# Changing a nanobody against Vibrio deoxyribodipyrimidine photo-lyase

Target sequence: MKLVWLRRDLRAVDNAALNEALISGEPVCALFVATPQQWQQHDLAPIQADLIYRRLFALQEELSALNVPLLYREVATFADSVDAVQQVAVASGAKQVLANRDYELNEQKRDALAAERLQQHGIDWHSFDDKCVMAPGSV

Starting nanobody, numbered sequentially rather than by an antibody scheme: EVQLVESGGGLVQTGGSLRLSCTASGSLSEFFLMGWYRQVPGTQYELVAGIAGNSHTFYEDSVKGRFTISRDNAKNTLYLQMNSLKPEDTGMYYCAGWTYDVFTRSWGQGTQVTVSS

Computed backbone of the complex, before any changes:
């Protein structure tokens, strides 16, 4: 089983991590982890949060057509996001977690922590350069 | 297993109002993110309105200002108040949402909304 951790890349089309996960024909799940309290603390515009939530409902339909379940978690902070991904990956029996790279410093630190914790559970971390990126809160 | 059942549809004239209800067999409070979809036969489902666990609401642009989503955890019910209805609002309406990991859509049937000109 392969787990695709979606962050800013809330789409089923031209998604490098998702495409790579689907190649083997193994079962694939996708995960989004929302941090609404942290969004508010960092002055995320309300219209950007609305776009994320609306995109999730559209993405659910897109992924359902690919037989990819979309899993949802809601946590408070970036550190809690890593814990949520680890818990889902372990509980689902995932051997790999795949994600498209984020290039911002805090996101890179979050991803490095995720890779380290997943490795401690024998779960591989794979990241991809995604040429068609739709970030959370973007149109 | 939580089941969702919607009701409250019907035939109404343009400019009229309807209130849809979605009742959960389990606890509605277990849903972090819920919404109402609609479908005209032969088309894709489209999100109409949603509500997040912190009571933050969001709407498809064509219904904003006319529709109001709300939830009452004590009554175990999600509502969609639909005002100023237009013929383009005609369709089958479904409720859905996520409980932790699981996306749940209403059990099979939907509630029909028909808006006559």
């Amino acid at each position: 089983m392969k787990l695709v951790w979606l962050r800013r890349d809330l789409r089923a089309v031209d998604n490098a991590a998702l495409n790579e996960a689907l190649i083997s024909g193994e079962p694939v799940c996708a995960l989004f982890v929302a941090t609404p309290q942290q969004w508010q603390q960092h002055d995320l515009a309300p219209i950007q949060a609305d776009l994320i939530y609306r995109r999730l409902f559209a993405l659910q339909e897109e992924l359902s057509a690919l037989n990819v379940p979309l899993l949802y978690r809601e946590v408070a902070t970036f550190a809690d996001s890593v814990d949520a991904v680890q818990q889902v990956a372990v509980a689902s029996g995932a051997k790999q977690v795949l994600a498209n790279r984020d290039y911002e410093l805090n996101e890179q630190k979050r991803d490095a922590l995720a890779a380290e914790r997943l490795q401690q559970h024998g779960i591989d971390w794979h990241s991809f350069d995604d040429k068609c990126v739709m970030a959370p809160g973007s149109v | 297993e939580v089941q969702l059942v919607e009701s409250g549809g019907g035939l109404v004239q343009t400019g009229g109002s309807l209130r849809l209800s979605c009742t959960a067999s389990g606890s509605l409070s277990e849903f972090f993110l819920m919404g109402w979809y609609r479908q005209v036969p032969g088309t894709q489902y489209e999100l109409v309105a949603g509500i997040a666990g912190n009571s933050h609401t969001f709407y498809e642009d064509s219904v904003k200002g006319r529709f109001t989503i709300s939830r009452d955890n004590a009554k175990n019910t999600l509502y969609l108040q639909m005002n100023s209805l237009k013929p383009e609002d005609t369709g089958m309406y479904y409720c859905a949402g996520w409980t932790y990991d699981v996306f749940t859509r209403s059990w099979g049937q939907g509630t029909q909304v028909t808006v006559s000109s």

All structures and outcomes here come from computer prediction, and none is a laboratory measurement.

## Step 1: L33N/F58K

The pair L33N/F58K is predicted to bind far worse than the starting design. Originally, binder L33 in CDR1 rests against target Y53, F57 and Y72, while binder F58 in CDR2 lies against target D50, Y53 and F57. The variant has no reliable modelled pose. A polar amide and a charged amine are probably poor partners for this largely aromatic surface, although their effects cannot be separated. The starting design remains the running best.

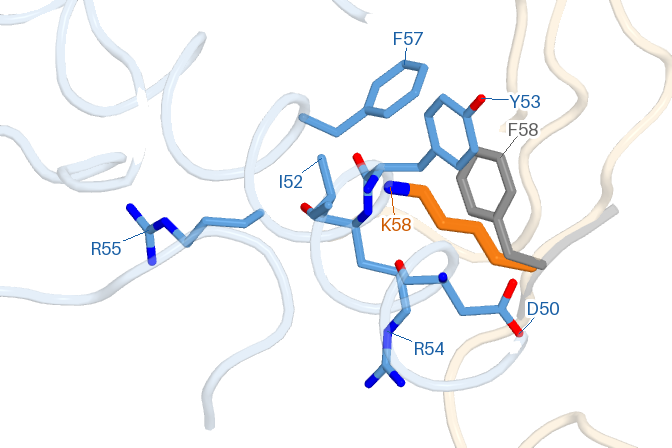
F58K, with the variant laid onto the earlier pose, near target D50, Y53, R54 and F57; in close-ups the old side chain is gray, the new one orange and target residues blue. The close-ups each come from a single predicted structure, whose polar contacts are dashed; some don't hold up in repeat predictions, and the text doesn't count them.

## Step 2: H56Y/T57A/F103S/T104G

The calculation strongly disfavors H56Y/T57A/F103S/T104G. In CDR2, binder H56 hydrogen-bonds to target D50; tyrosine loses that bond, keeping contact with target Y53 and reaching A49. In CDR3, serine gives up the packing of binder F103 against target F57 and Q60. Binder positions 57 and 104 make little contact either way.

The pose also shifts, and binder L33 leaves target Y53 and Y72 for L56. Losing a hydrogen bond and an aromatic ring together could explain the result. None of these changes is kept.

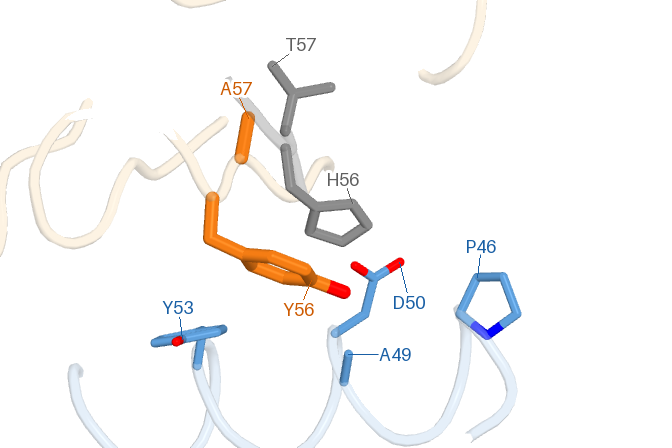
H56Y/T57A near target P46, A49, D50 and Y53.

## Step 3: G53N

G53N alone is predicted to bind much worse. The CDR2 glycine has no stable target contact, and asparagine only grazes target E74. Elsewhere, the binder gains a backbone hydrogen bond from Y59 to target R54, but loses the contact of L33 with target Y72, the hydrogen bond from Y37 to the target F57 backbone, and the salt bridge from D61 to target R54. Replacing flexible glycine may alter how the loop sits in this sequence. The running best stands.

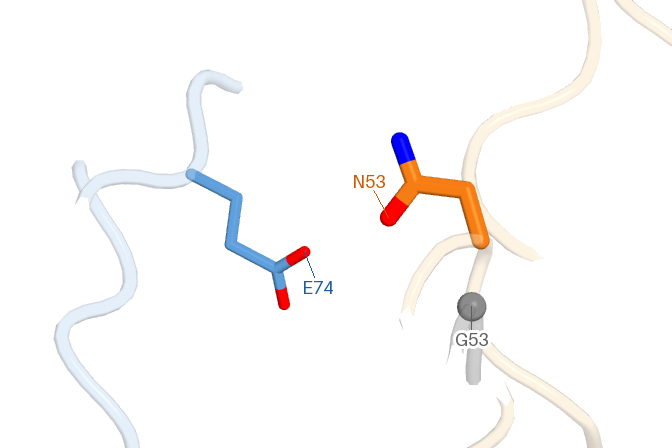
G53N beside target E74.

## Step 4: G53N/Y59F/V102A/T104R

G53N/Y59F/V102A/T104R is favored by the calculation and becomes the running best. Binder N53 again just brushes target E74, and CDR2 position 59 only skims target R54, with or without its hydroxyl. CDR3 positions 102 and 104 have no lasting target contact before or after, and the salt bridge from binder D101 to target R73 disappears.

These contacts do not explain the gain. Comparison with step 3 does show that a change disfavored alone can belong to a favored combination.

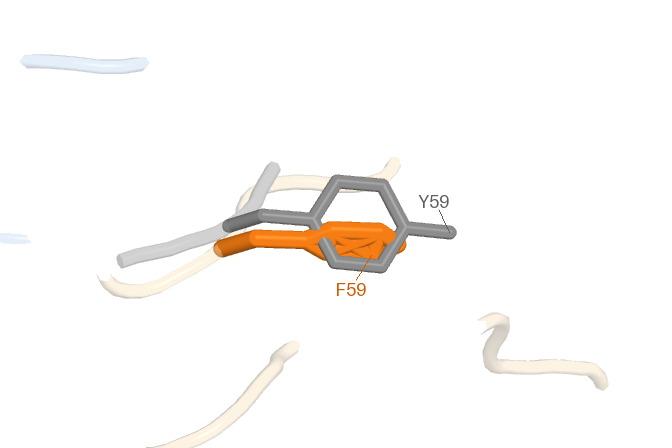
Y59F, with no target residue close enough to be drawn.

## Step 5: F32Y/L33I/N53Q/F58W

With F32Y/L33I/N53Q/F58W, predicted binding is far worse than for the running best. In CDR1, tyrosine preserves the contact of binder F32 with target Y72, but isoleucine at 33 loses target F57. Binder Q53 no longer reaches target E74. Tryptophan at binder position 58 keeps the old partners and adds target R54.

Meanwhile, binder Y37 loses its packing and hydrogen bond with target E61, and binder A52 leaves target Y53. The larger ring and differently branched aliphatic chain may unsettle the fit, but no single change is isolated. The set is dropped.

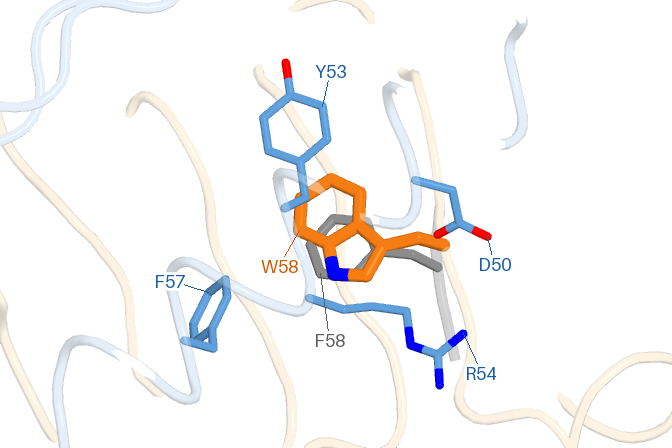
F58W among target D50, Y53, R54 and F57.

## Step 6: W98I/D101V

The CDR3 pair W98I/D101V is predicted to bind better. Binder W98 spans target L56, F57, Q60, L70 and Y72 and hydrogen-bonds to the L70 backbone. The smaller isoleucine keeps only target F57 and Q60. At binder position 101, valine nestles against target L71, which aspartate had hardly reached, a sensible pairing of nonpolar side chains.

Other contacts rearrange. Binder F32 gains target L56, binder H56 gains target A49, and binder N54 hydrogen-bonds to target Y53. Binder L33 loses target Y72, and binder Y37 loses its hydrogen bonds to target F57 and E61. Removing the bulky indole may let the loops settle differently, though credit belongs to the pair. Both changes join the running best.

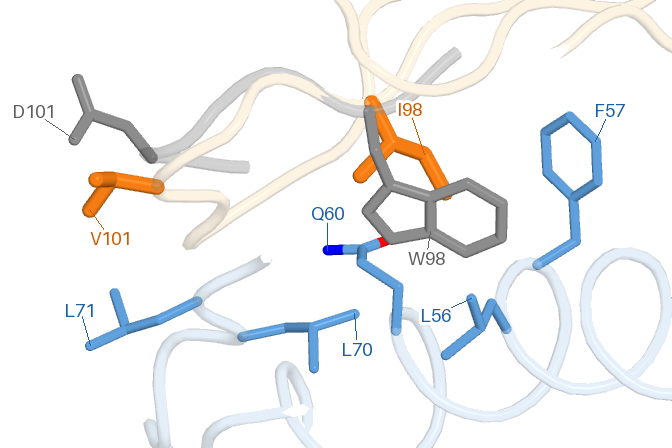
W98I/D101V, with the old binder laid onto the new pose, near target L56, F57, Q60, L70 and L71.

## Step 7: F32L/L33I/N53S/F58W

F32L/L33I/N53S/F58W is heavily disfavored by the calculation. In the running best, binder F32 meets target L56 and Y72, binder L33 meets target Y53 and F57, and binder F58 covers target D50, Y53, R54 and F57. Binder N53 sits at the fringe, near target Y72 and E74.

The variant cannot be placed with confidence and is discarded. As in step 5, which shares L33I/F58W, the packing residues stay hydrophobic, suggesting that their shape matters too.

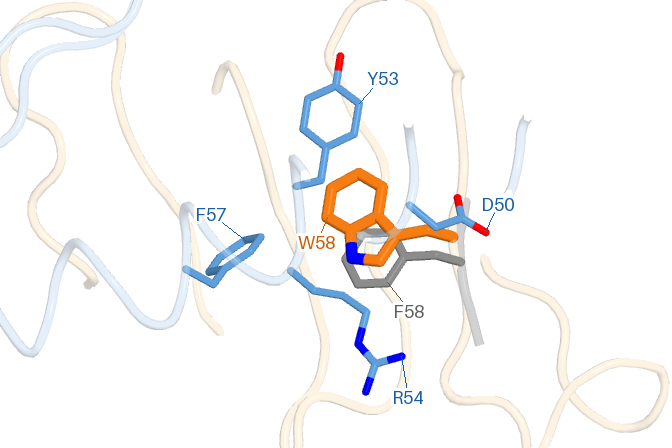
F58W with target D50, Y53, R54 and F57.

## Step 8: F58H/A102Y

Predicted binding is much worse with F58H/A102Y, and no dependable pose emerges. Histidine puts a smaller, more polar ring where binder F58 lies against target Y53, F57 and their neighbors. Binder A102 forms a backbone-to-backbone hydrogen bond with target L70. Tyrosine could make the same bond in principle, but its bulk may hinder so close an approach. Either change could be responsible, and neither is kept.

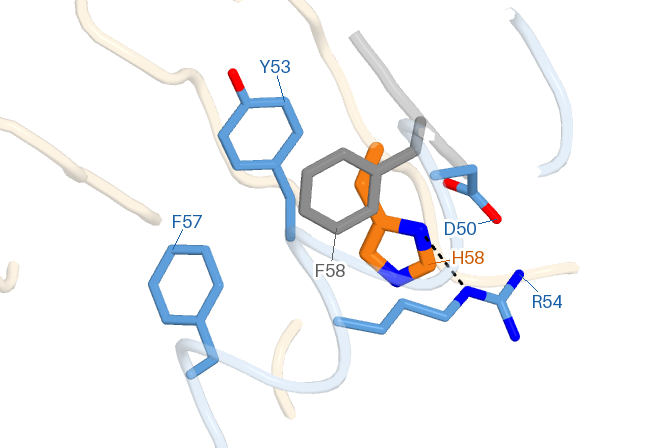
F58H near target D50, Y53, R54 and F57.

## Step 9: H56Y/F103G/R104G/R105I

H56Y/F103G/R104G/R105I is predicted to bind far worse, leaving the running best unchanged. Binder H56 contacts target A49 and Y53 and hydrogen-bonds to D50. In CDR3, binder F103 leans on target P69 while its backbone bonds to target S64; binder R104 makes only glancing contact, and binder R105 forms a salt bridge with target E61.

The variant yields no trustworthy pose. Adjacent glycines may loosen CDR3, and tyrosine may forfeit the bond to target D50 as in step 2, but the cause is unresolved.

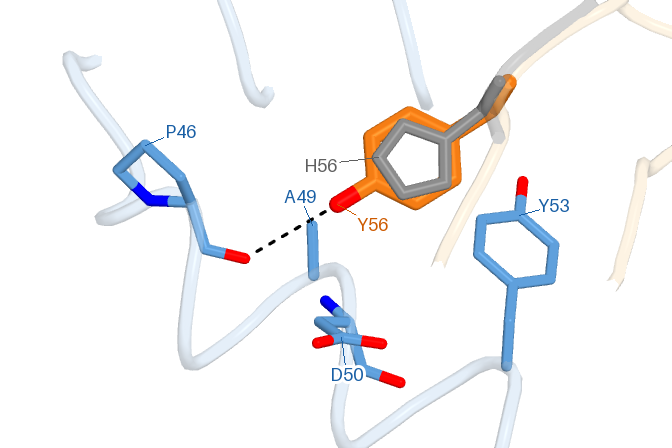
H56Y near target P46, A49, D50 and Y53.

## Step 10: R105I

On its own, R105I is favored by the calculation. The CDR3 arginine lies against target F57 and E61, hydrogen-bonding to the backbone of the first and forming a salt bridge with the second. Isoleucine gives up both polar interactions, retains the packing and adds target Q60. The backbone of binder A102 also gains a hydrogen bond to target Q60.

A compact nonpolar side chain appears to suit this stretch of helix, perhaps because an exposed salt bridge offers little net gain in water. R105I enters the running best, and the result suggests that its companions caused the loss in step 9.

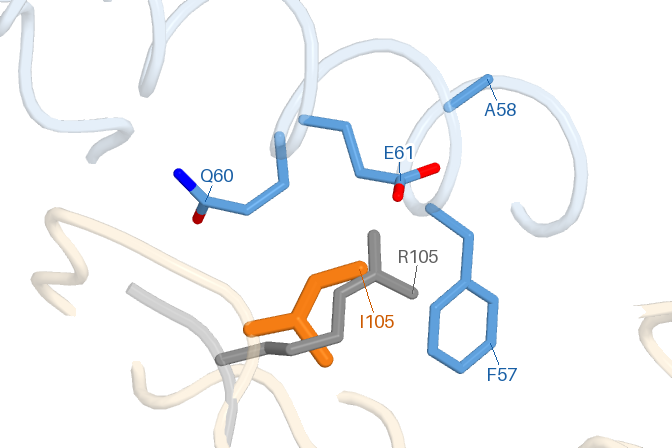
R105I beside target F57, A58, Q60 and E61.

## Step 11: F58W/F103M

The calculation disfavors F58W/F103M by a wide margin and finds no convincing pose. Tryptophan enlarges the binder ring that covers target D50, Y53, R54 and F57, while methionine puts a flexible chain in place of the ring against target P69. Every variant containing F58W has fared badly, hinting at a poor fit, but that change is never tested alone. The pair is set aside.

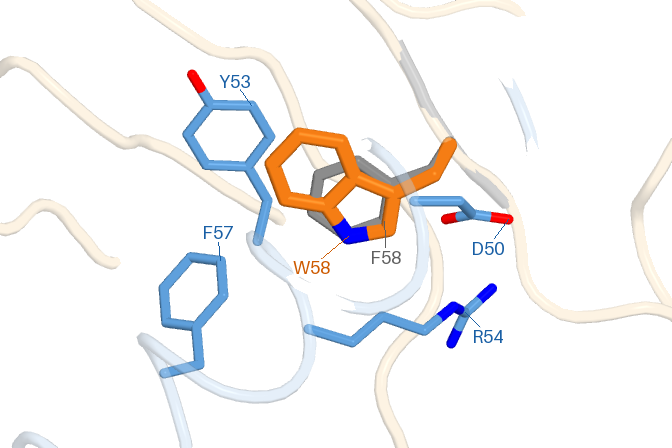
F58W, with the variant laid onto the earlier pose, near target D50, Y53, R54 and F57.

## Step 12: F58L

The single change F58L is predicted to bind far worse. Leucine still contacts target Y53, R54 and F57 but loses D50. Binder I105 also loses target F57, and binder K64 comes close to target R54, bringing positive charges together.

This step isolates position 58 and shows that hydrophobicity alone does not satisfy the calculation. Together with the lysine, histidine and tryptophan variants, it suggests that the site suits the size and flat, nonpolar face of phenylalanine. F58 stays.

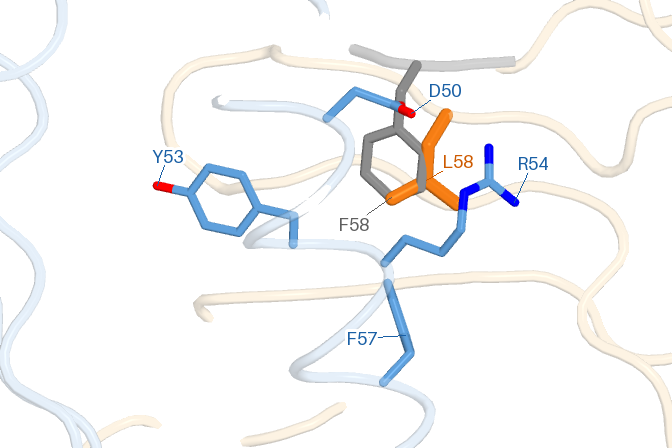
F58L among target D50, Y53, R54 and F57.

## Step 13: Y100L/R104Y

Y100L/R104Y is strongly disfavored by the calculation, with no credible pose. Binder Y100 in CDR3 engages target Y72 through both packing and a backbone-to-backbone hydrogen bond, whereas binder R104 only grazes target Q60 and S64. Losing the ring at 100 may weaken the loop's hold on the target strand, though a cost from the new tyrosine cannot be excluded. Neither change is carried forward.

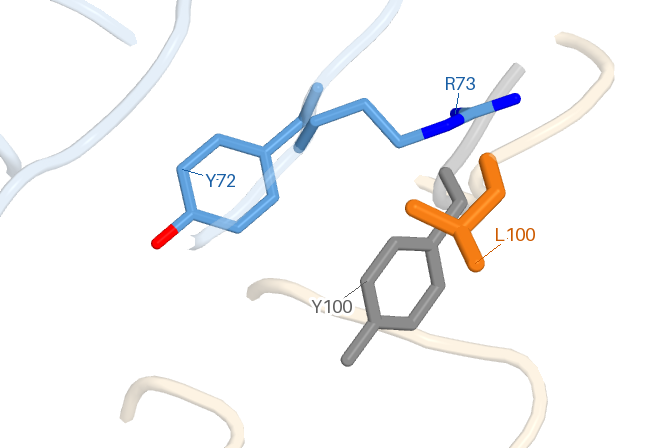
Y100L beside target Y72 and R73.

## Step 14: V101Y

V101Y is predicted to bind about as well as the running best. Tyrosine keeps the contact of this CDR3 position with target L71 and extends to target P69, while binder N54 loses a hydrogen bond to target E74. The position appears to have room for a ring, but the added contact brings no clear benefit. Valine is retained.

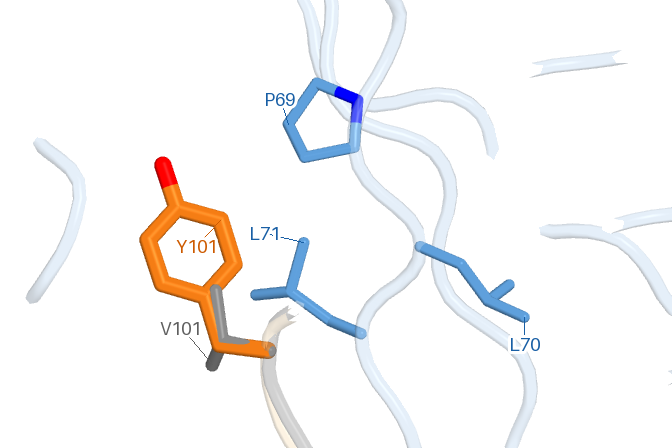
V101Y near target P69, L70 and L71.

## Step 15: M34L

The calculation is essentially indifferent to M34L. Methionine and leucine at this CDR1 position both make only marginal contact with target F57, so exchanging one nonpolar chain for the other plausibly leaves the interface undisturbed. The running best keeps methionine.

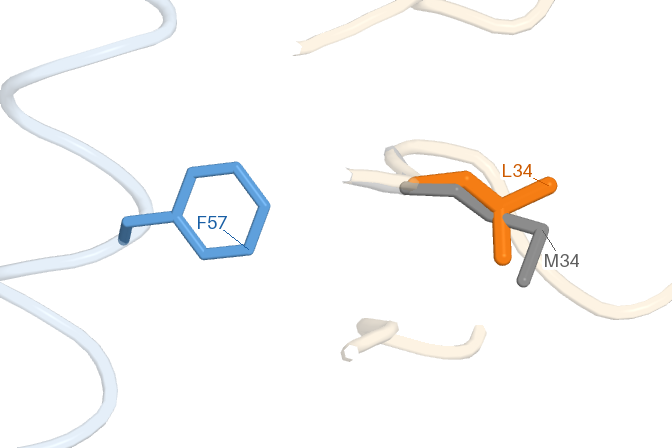
M34L near target F57.

## The resulting design

The best design overall comes from step 10 and carries G53N/Y59F/W98I/D101V/V102A/T104R/R105I. It is predicted to bind far better than the start, with a confidently modelled interface.

Final sequence: EVQLVESGGGLVQTGGSLRLSCTASGSLSEFFLMGWYRQVPGTQYELVAGIANNSHTFFEDSVKGRFTISRDNAKNTLYLQMNSLKPEDTGMYYCAGITYVAFRISWGQGTQVTVSS

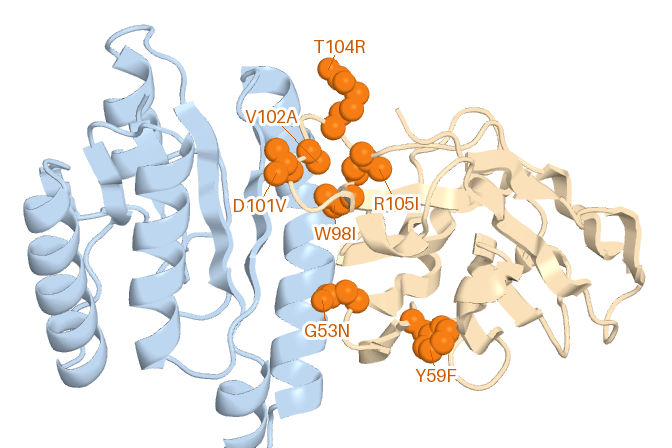
The whole final complex, with the target pale blue, the binder pale orange and side chains that differ from the start as orange spheres.

## What this target wants from a binder

The predictions favor close, largely nonpolar coverage of the target helix bearing Y53 and F57. Binder F58 has the strongest evidence, since even leucine is disfavored there. Binder L33, Y37, L47 and A52 complete the cover, with F32 against target L56 and Y72 and H56 against target A49 and Y53. Compact aliphatic chains at binder positions 98 and 105 suit the surface around target F57 and Q60.

Along the target strand from L70 to Y72, the favored design uses backbone hydrogen bonds from binder Y100 and A102. Rings at binder positions 100 and 103 meet target Y72 and P69, and either valine or tyrosine at 101 can contact target L71. Polar side chains sit at the edge, where binder N53 and N54 hydrogen-bond to target E74, although G53N is favored only in combination.

The predictions argue against replacing binder F58. More tentatively, because these changes come only in groups, they discourage altering binder F32, L33 or H56, removing the rings at 100 and 103, or enlarging A102. Salt bridges to target E61 and R73 need not be preserved, as the favored design does without both.